The surface this minibinder covered was a largely nonpolar patch, built from short helices and a proline-bearing loop, on an IrrE N-terminal-like domain-containing protein from Schumannella. Every structure and binding effect here was computed rather than measured.

Target sequence: MIDPWDAARRMGIRVETSAIPEAGRWYDDHRLILLRSGLGPVAERCTLAHELGHAALGHSTSTPRNERTADQWAALRLIDHGQLVRLAAAYPAQPTRWAYELDVTKKLMLAYLSGAADSRSAVRAAPPRDSRLSAPSAGRGR

Starting binder, 89 residues: MEIEEAFKSIYEFLNEEYKEKLEEYYERLKKAIESGDERAAYELLIMIGFVGYVDLVEETGDPEKYKRFQEEFGEFFKAVKEELERRSR

Folding the sequences together gives this model.
Amino acid sequence: MIDPWDAARRMGIRVETSAIPEAGRWYDDHRLILLRSGLGPVAERCTLAHELGHAALGHSTSTPRNERTADQWAALRLIDHGQLVRLAAAYPAQPTRWAYELDVTKKLMLAYLSGAADSRSAVRAAPPRDSRLSAPSAGRGR
Amino acid sequence: MEIEEAFKSIYEFLNEEYKEKLEEYYERLKKAIESGDERAAYELLIMIGFVGYVDLVEETGDPEKYKRFQEEFGEFFKAVKEELERRSR
Repeated sequence: MIDPWDAARRMGIRVETSAIPEAGRWYDDHRLILLRSGLGPVAERCTLAHELGHAALGHSTSTPRNERTADQWAALRLIDHGQLVRLAAAYPAQPTRWAYELDVTKKLMLAYLSGAADSRSAVRAAPPRDSRLSAPSAGRGR
Repeated sequence: MEIEEAFKSIYEFLNEEYKEKLEEYYERLKKAIESGDERAAYELLIMIGFVGYVDLVEETGDPEKYKRFQEEFGEFFKAVKEELERRSR
């Protein structure tokens, strides 16, 4: 489990709030994340982690695959496996309840679950292109 | 064994379209249990419950059936957890 704000600082990524229609945007060429103003704390944290996923995975376009893998990247970092197992034992088959207890969005909880039994191992680690992630922009950099 | 009976109990809740995925996860779960791979076993357990959620909540929207599924799945989860603990002793 990470603090996405601390991760953004360590990655050399600026984070700003803006009146944008989406929850967040990643601008690769400026190393900038915009978060929509007025997000609740859980949504803001999860959105920031999602945009950091675009940066870590080298994304330059907002394709359905890139959105899905950015969600999986964020989910793996915000959701602790051991805590999830304990919640699943206490609240069997209740992913909405697990999301609530873990302070993550339902979207990220479902992204974690959709990827858990798969060979999406590249999502589990930041790519080795890691010197402050030179790279990609969700929705920009094309 | 209790695991197989518990699995059959939850299997019957699902629409046919989702039963194939449930069977796939269960075969992999059995292999994970047999090899002592606790992390994979718990991940597959969680995925089996998630198939029930997708079928009964997102596709069907039958909360009473889902609640019964959750109860039966809870017994299935417990049975697998106990077997994993037994094998680790």

From the binder's third helix, Ile46 nestled among the target's Leu84, Val85, Ala88 and Trp98, while Phe50 rested on target Leu110 and Leu113. The fourth helix lay along the target's loop, around Pro92 and Ala93. Each variant was made from the best design so far, and its mutations were kept only if it came out ahead.

The first variant set isoleucine 46 to leucine, glutamine 70 to leucine and glycine 74 to valine against the starting design: a large predicted advantage to the start. No reliable binding pose emerged. Leucine may have fitted Ile46's hydrophobic cluster poorly, or valine may have crowded target Pro92, which the glycine had only grazed.

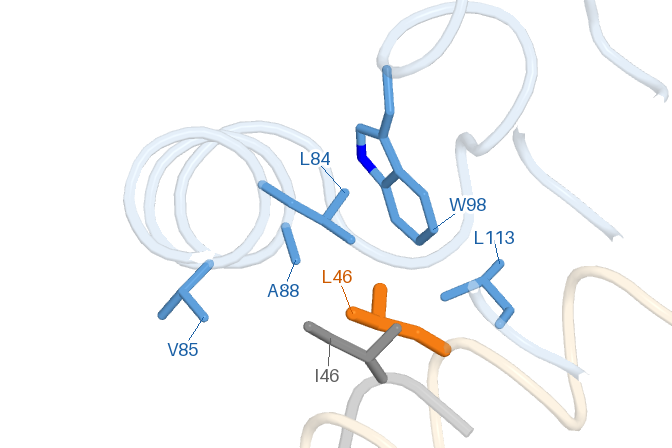
Isoleucine 46 to leucine near target Leu84, Val85 and Trp98, with the old side chain gray, the new one orange and target residues blue. Dashes in these pictures mark polar contacts in a single prediction; the description keeps to bonds found in a majority of the models.

In silico, arginine 28 to histidine with arginine 39 to isoleucine sharply lowered affinity. Arg28 had brushed target Ala117, and Arg39 had leaned on target His81. The variant could not be placed with confidence, and those modest contacts don't readily explain so large a loss.

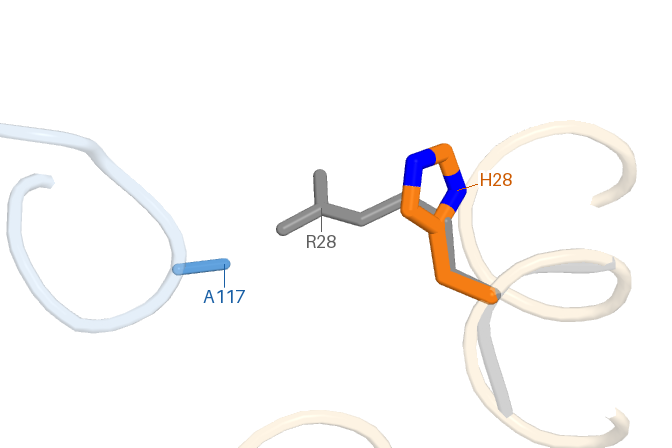
Arginine 28 to histidine beside target Ala117, overlaid on the earlier pose.

When phenylalanine 69 to tryptophan and phenylalanine 73 to leucine were introduced, predicted binding was greatly weakened. Both rings had touched target Ala93, and Phe73 also met Pro92. With the new pose uncertain, one can only guess that leucine covered too little of the loop or tryptophan was too bulky.

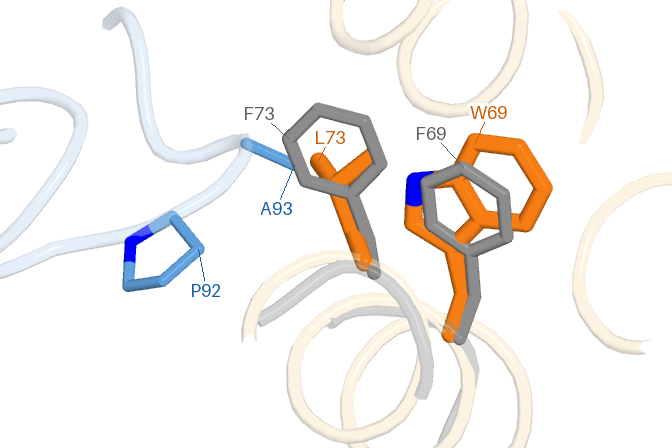
Phenylalanine 69 to tryptophan and phenylalanine 73 to leucine by target Pro92 and Ala93, overlaid on the earlier pose.

Arginine 39 to aspartate plus phenylalanine 50 to serine lost heavily to the starting design in predicted binding. No convincing complex formed. A small, polar serine probably could not replace a ring lying across two target leucines, though the charge reversal beside target His81 may also have mattered.

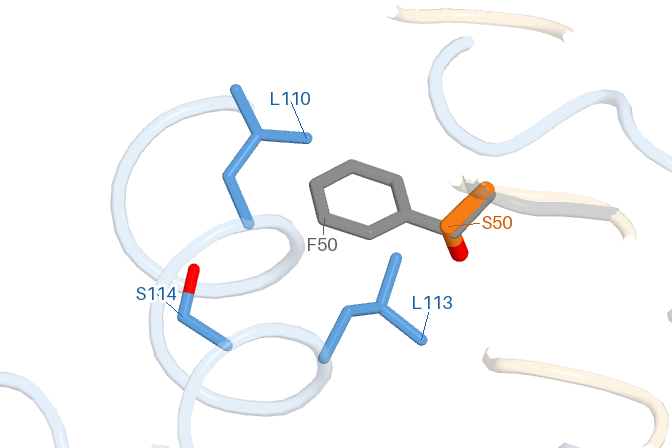
Phenylalanine 50 to serine near target Leu110 and Leu113, overlaid on the earlier pose.

Arginine 28 to tyrosine with tyrosine 53 to phenylalanine was computed to cut affinity steeply, leaving no dependable pose. Tyr53 had sat against target Pro95 and hydrogen-bonded to Lys106. Phenylalanine lacks the hydroxyl for that bond, a plausible cost that could not be separated from the other mutation's.

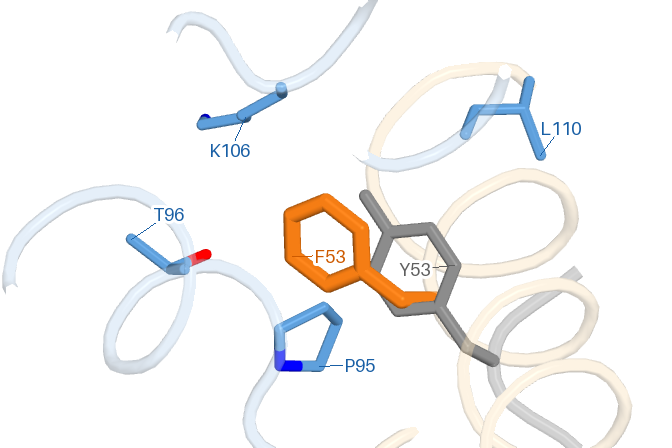
Tyrosine 53 to phenylalanine near target Pro95, Thr96 and Lys106.

With isoleucine 46 to arginine, glutamine 70 to lysine and glycine 74 to methionine, modelled binding was far weaker and the pose unresolved. The likeliest trouble was a charged arginine in Ile46's greasy niche, although the other two mutations also added charge and bulk by the target's loop.

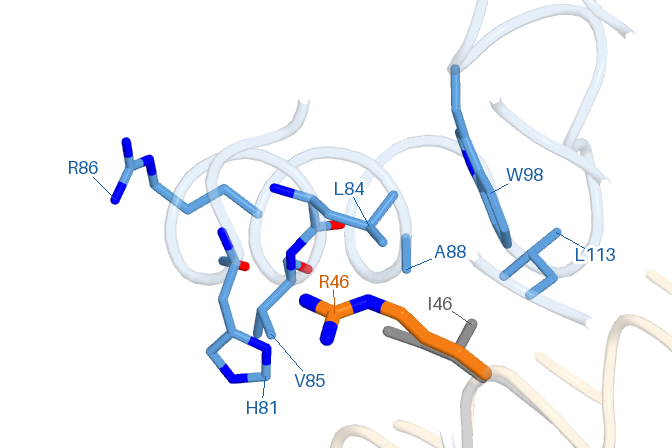
Isoleucine 46 to arginine among target Leu84, Val85 and Trp98, overlaid on the earlier pose.

Glutamine 70 to phenylalanine and phenylalanine 73 to valine versus the starting design: a wide predicted margin for the start. Gln70 had touched target Gln94, but the variant's contacts were unclear. Valine was perhaps too short to cover target Pro92 and Ala93, and a ring at 70 apparently did not compensate.

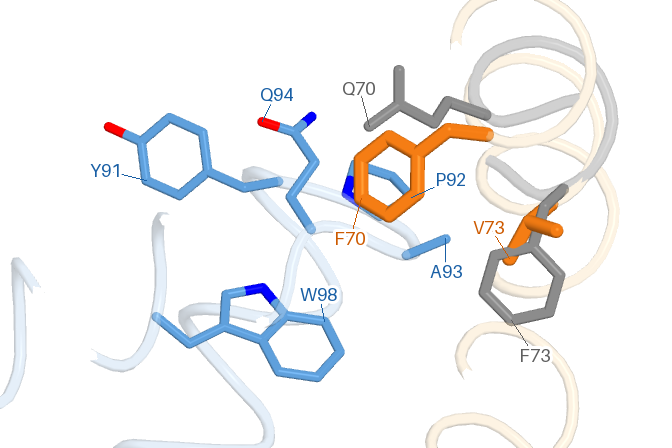
Glutamine 70 to phenylalanine and phenylalanine 73 to valine by target Pro92, Ala93 and Gln94, overlaid on the earlier pose.

In silico, arginine 39 to asparagine, glycine 49 to phenylalanine and tyrosine 66 to phenylalanine lowered affinity drastically, with no trustworthy pose. Gly49 had skimmed target Ala93, so a ring there may have lacked room. Position 66 also gave up the hydroxyl that had bonded to that alanine's backbone.

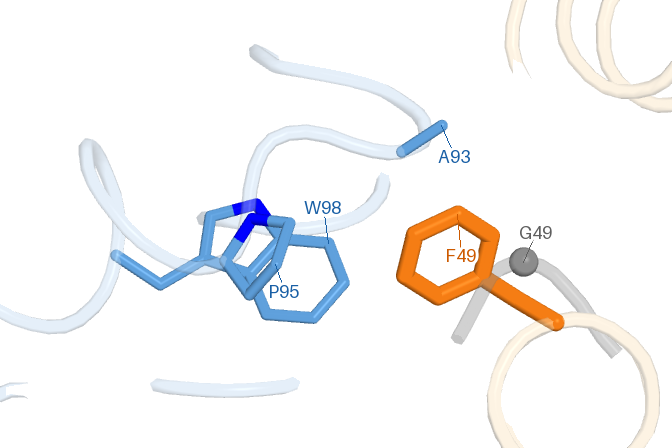
Glycine 49 to phenylalanine near target Ala93, Pro95 and Trp98.

When phenylalanine 50 to isoleucine and tyrosine 53 to asparagine went in, predicted binding fell a long way and the binder found no clear seat. The two rings had together reached target Pro95, Lys106, Leu110 and Leu113, a stretch that smaller side chains presumably could not span.

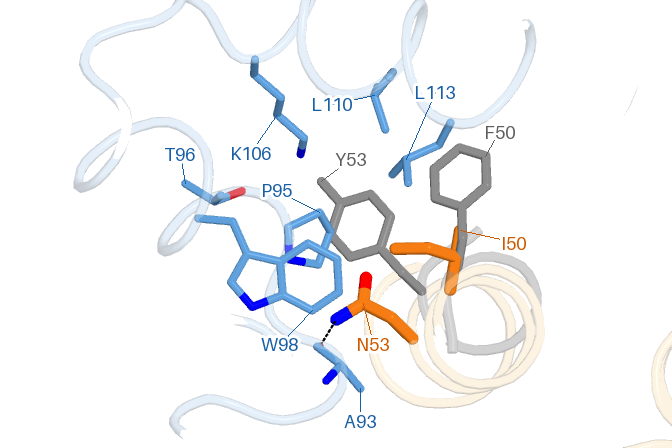
Phenylalanine 50 to isoleucine and tyrosine 53 to asparagine near target Pro95, Lys106 and Leu110.

Glutamate 20 to lysine with lysine 81 to glutamate beat the starting design in predicted binding, and both were kept. Position 20 had no lasting target contact either way, and the binder's new Glu81 merely brushed target Ala89. Binder Phe69 and Gln70 actually lost packing against the loop, so the contacts don't explain the gain.

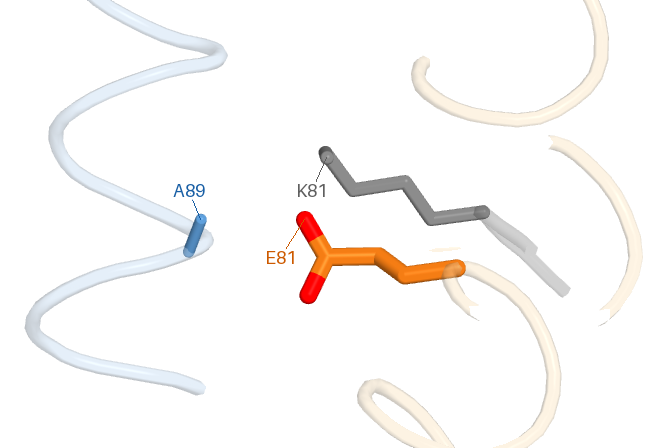
Lysine 81 to glutamate beside target Ala89.

Glutamate 43 to isoleucine with phenylalanine 77 to asparagine was predicted to drop affinity far below that of the best design so far. Glu43 had lain against target His81, and Phe77 against Ala88 and Ala89. The new pose was doubtful, but a polar amide seems a poor partner for two alanine methyl groups.

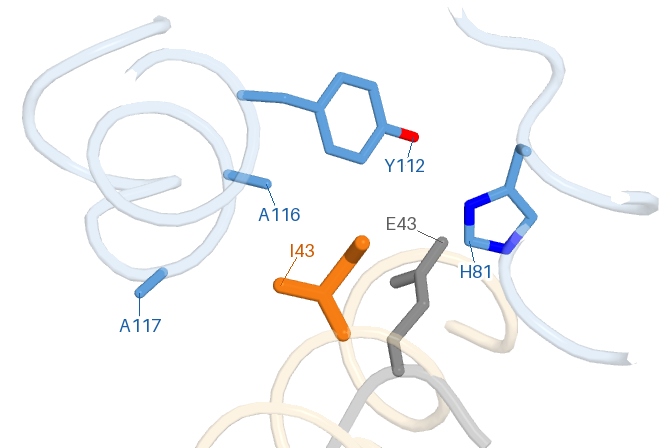
Glutamate 43 to isoleucine near target His81, Tyr112 and Ala116.

When methionine 47 to leucine and phenylalanine 73 to tryptophan were introduced, predicted binding improved greatly, and both were carried forward. Trp73 kept the contacts with target Pro92 and Ala93 and added Ala88 and Trp98, suggesting that its larger ring bridged loop and helices. Leu47 settled on target Leu113, whereas methionine had met Ala116. Binder Arg39 and Glu43 also engaged target Tyr112, and Ile46 reached Leu113, though Gln70 lost a hydrogen bond to the loop. Either mutation, or both, could account for the gain.

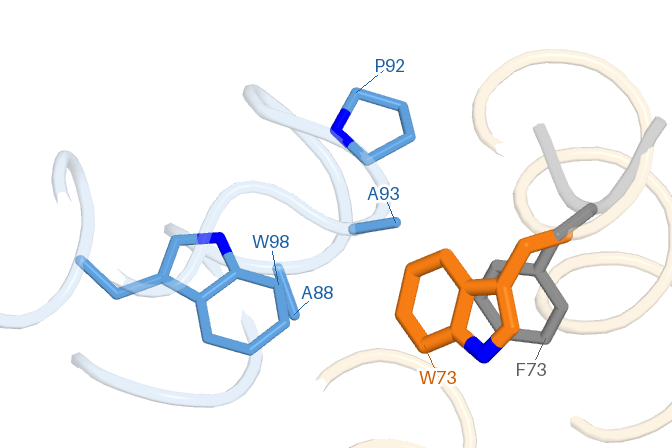
Phenylalanine 73 to tryptophan among target Ala88, Pro92, Ala93 and Trp98.

Isoleucine 46 to methionine and phenylalanine 69 to glutamine versus the best design so far: a large predicted disadvantage for the variant. Met46 kept most of isoleucine's neighbors but lost target Trp98, and Gln69 scarcely reached target Ala93. Hydrogen bonds from binder Tyr53, Tyr66 and Gln70 disappeared too. A new salt bridge from Arg28 to target Asp118 apparently could not offset these losses.

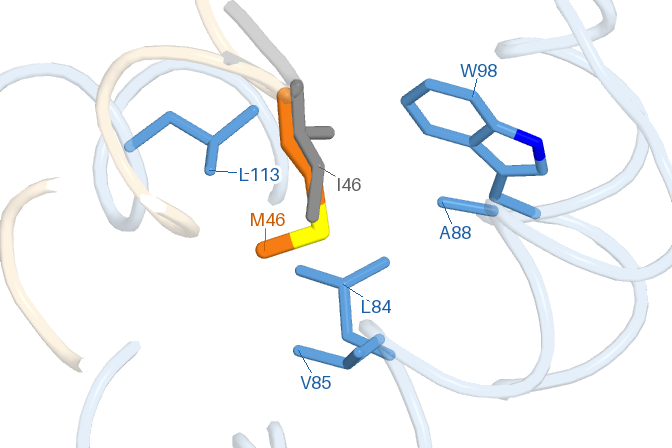
Isoleucine 46 to methionine among target Leu84, Val85, Trp98 and Leu113.

In silico, phenylalanine 50 to lysine with tyrosine 66 to methionine reduced affinity severely. Lys50 still touched target Leu110 and Leu113 and hydrogen-bonded to Ser114, but abandoned Pro95 and Met109. Met66 rested on target Ala93 without tyrosine's backbone bond. Putting a charge on a nonpolar surface and losing that bond could both have hurt.

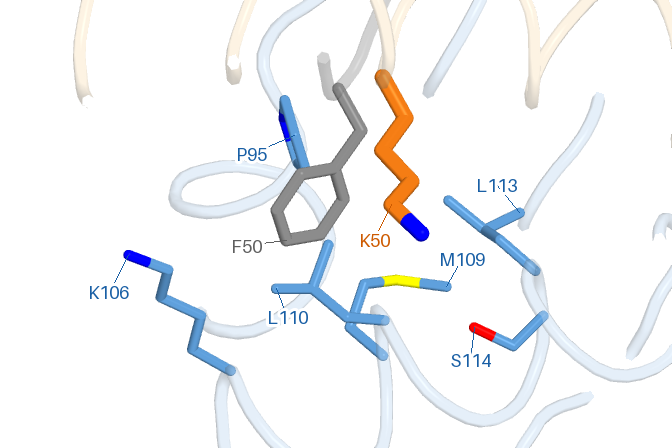
Phenylalanine 50 to lysine near target Pro95, Met109, Leu110 and Ser114.

Introducing alanine 40 to lysine, glutamate 43 to glutamine and valine 54 to glutamate improved modelled binding, and all three stayed. Gln43 remained against target Tyr112, trading a salt bridge with Arg120 for a hydrogen bond to Tyr112's backbone, perhaps because its amide can donate one. Both it and binder Leu44 now met target Ala116. Lys40 and Glu54 only grazed target Ala116 and Leu110, respectively, but may have contributed.

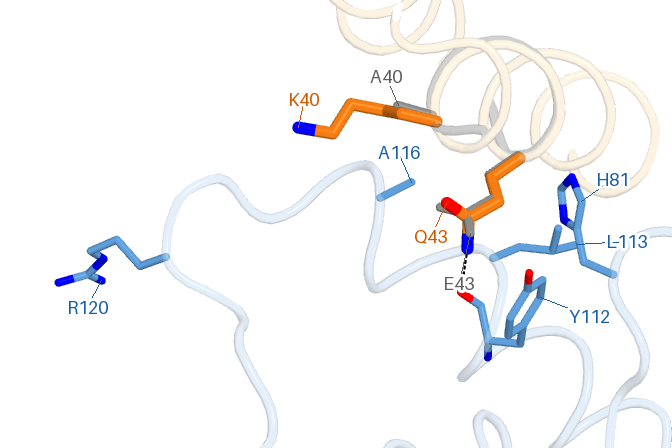
Glutamate 43 to glutamine and alanine 40 to lysine near target Tyr112, Ala116 and Arg120.

Leucine 47 to proline with glutamine 70 to asparagine trailed the best design so far badly in predicted binding, and yielded no credible pose. Leu47 had pressed on target Leu113, while Gln70 only skirted the loop. Proline, which lacks a backbone amide hydrogen, may have disrupted the binder's main contact helix.

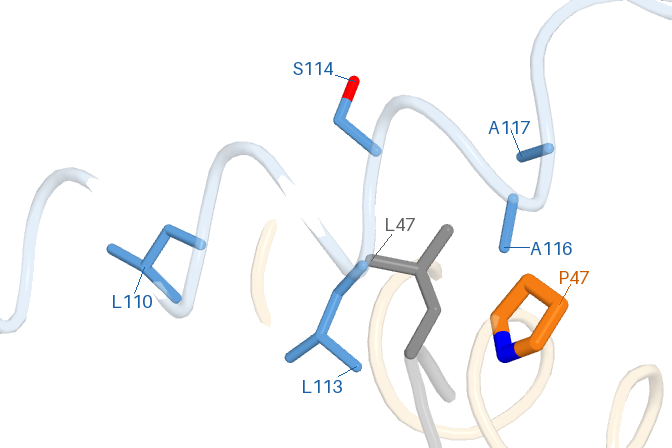
Leucine 47 to proline near target Leu110, Leu113 and Ala117.

Glutamine 43 to valine, phenylalanine 50 to isoleucine and glutamine 70 to leucine were computed to lower affinity, and were dropped. Val43 touched target Tyr112 but lost the backbone bond, Ile50 left the ring's partners for target Ala93 and Trp98, and Leu70 met target Pro92. The binder shifted, losing packing on target Ala117 and Arg39's bond to Tyr112, which probably outweighed the new hydrophobic contacts.

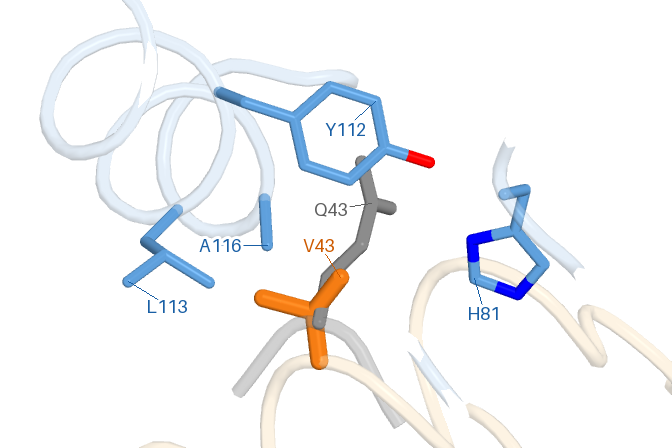
Glutamine 43 to valine near target Tyr112, Leu113 and Ala116.

The best design overall, predicted to bind far better than the start, carried Lys20, Lys40, Gln43, Leu47, Glu54, Trp73 and Glu81.

Final sequence: MEIEEAFKSIYEFLNEEYKKKLEEYYERLKKAIESGDERKAYQLLILIGFVGYEDLVEETGDPEKYKRFQEEWGEFFKAVEEELERRSR

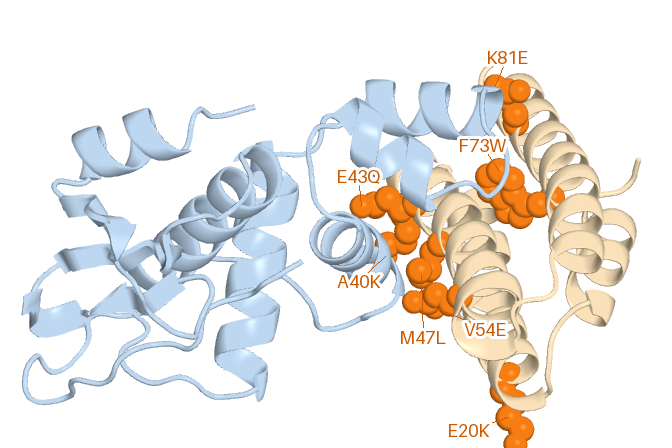
The whole final complex, with the target pale blue, the binder pale orange and side chains that differ from the start as orange spheres.

For this target, the predictions favored a closely fitted hydrophobic center: binder Ile46 among target Leu84, Val85, Ala88 and Trp98, Leu47 on target Leu113, and aromatic rings at binder positions 50, 69, 73 and 77, with tryptophan at 73. Around it they favored polar groups with partners: binder Tyr53 and Glu58 with target Lys106, Tyr66 with the backbone of target Ala93, and Arg39 and Gln43 with target Tyr112.

Mutations always came in groups, so the warnings are inferences. The predictions disfavored variants that replaced Ile46, even conservatively, shrank the interface rings, put charge at 46 or 50, removed the hydroxyls at 53 or 66, enlarged Gly49 or Gly74, or placed proline in the binder's third helix.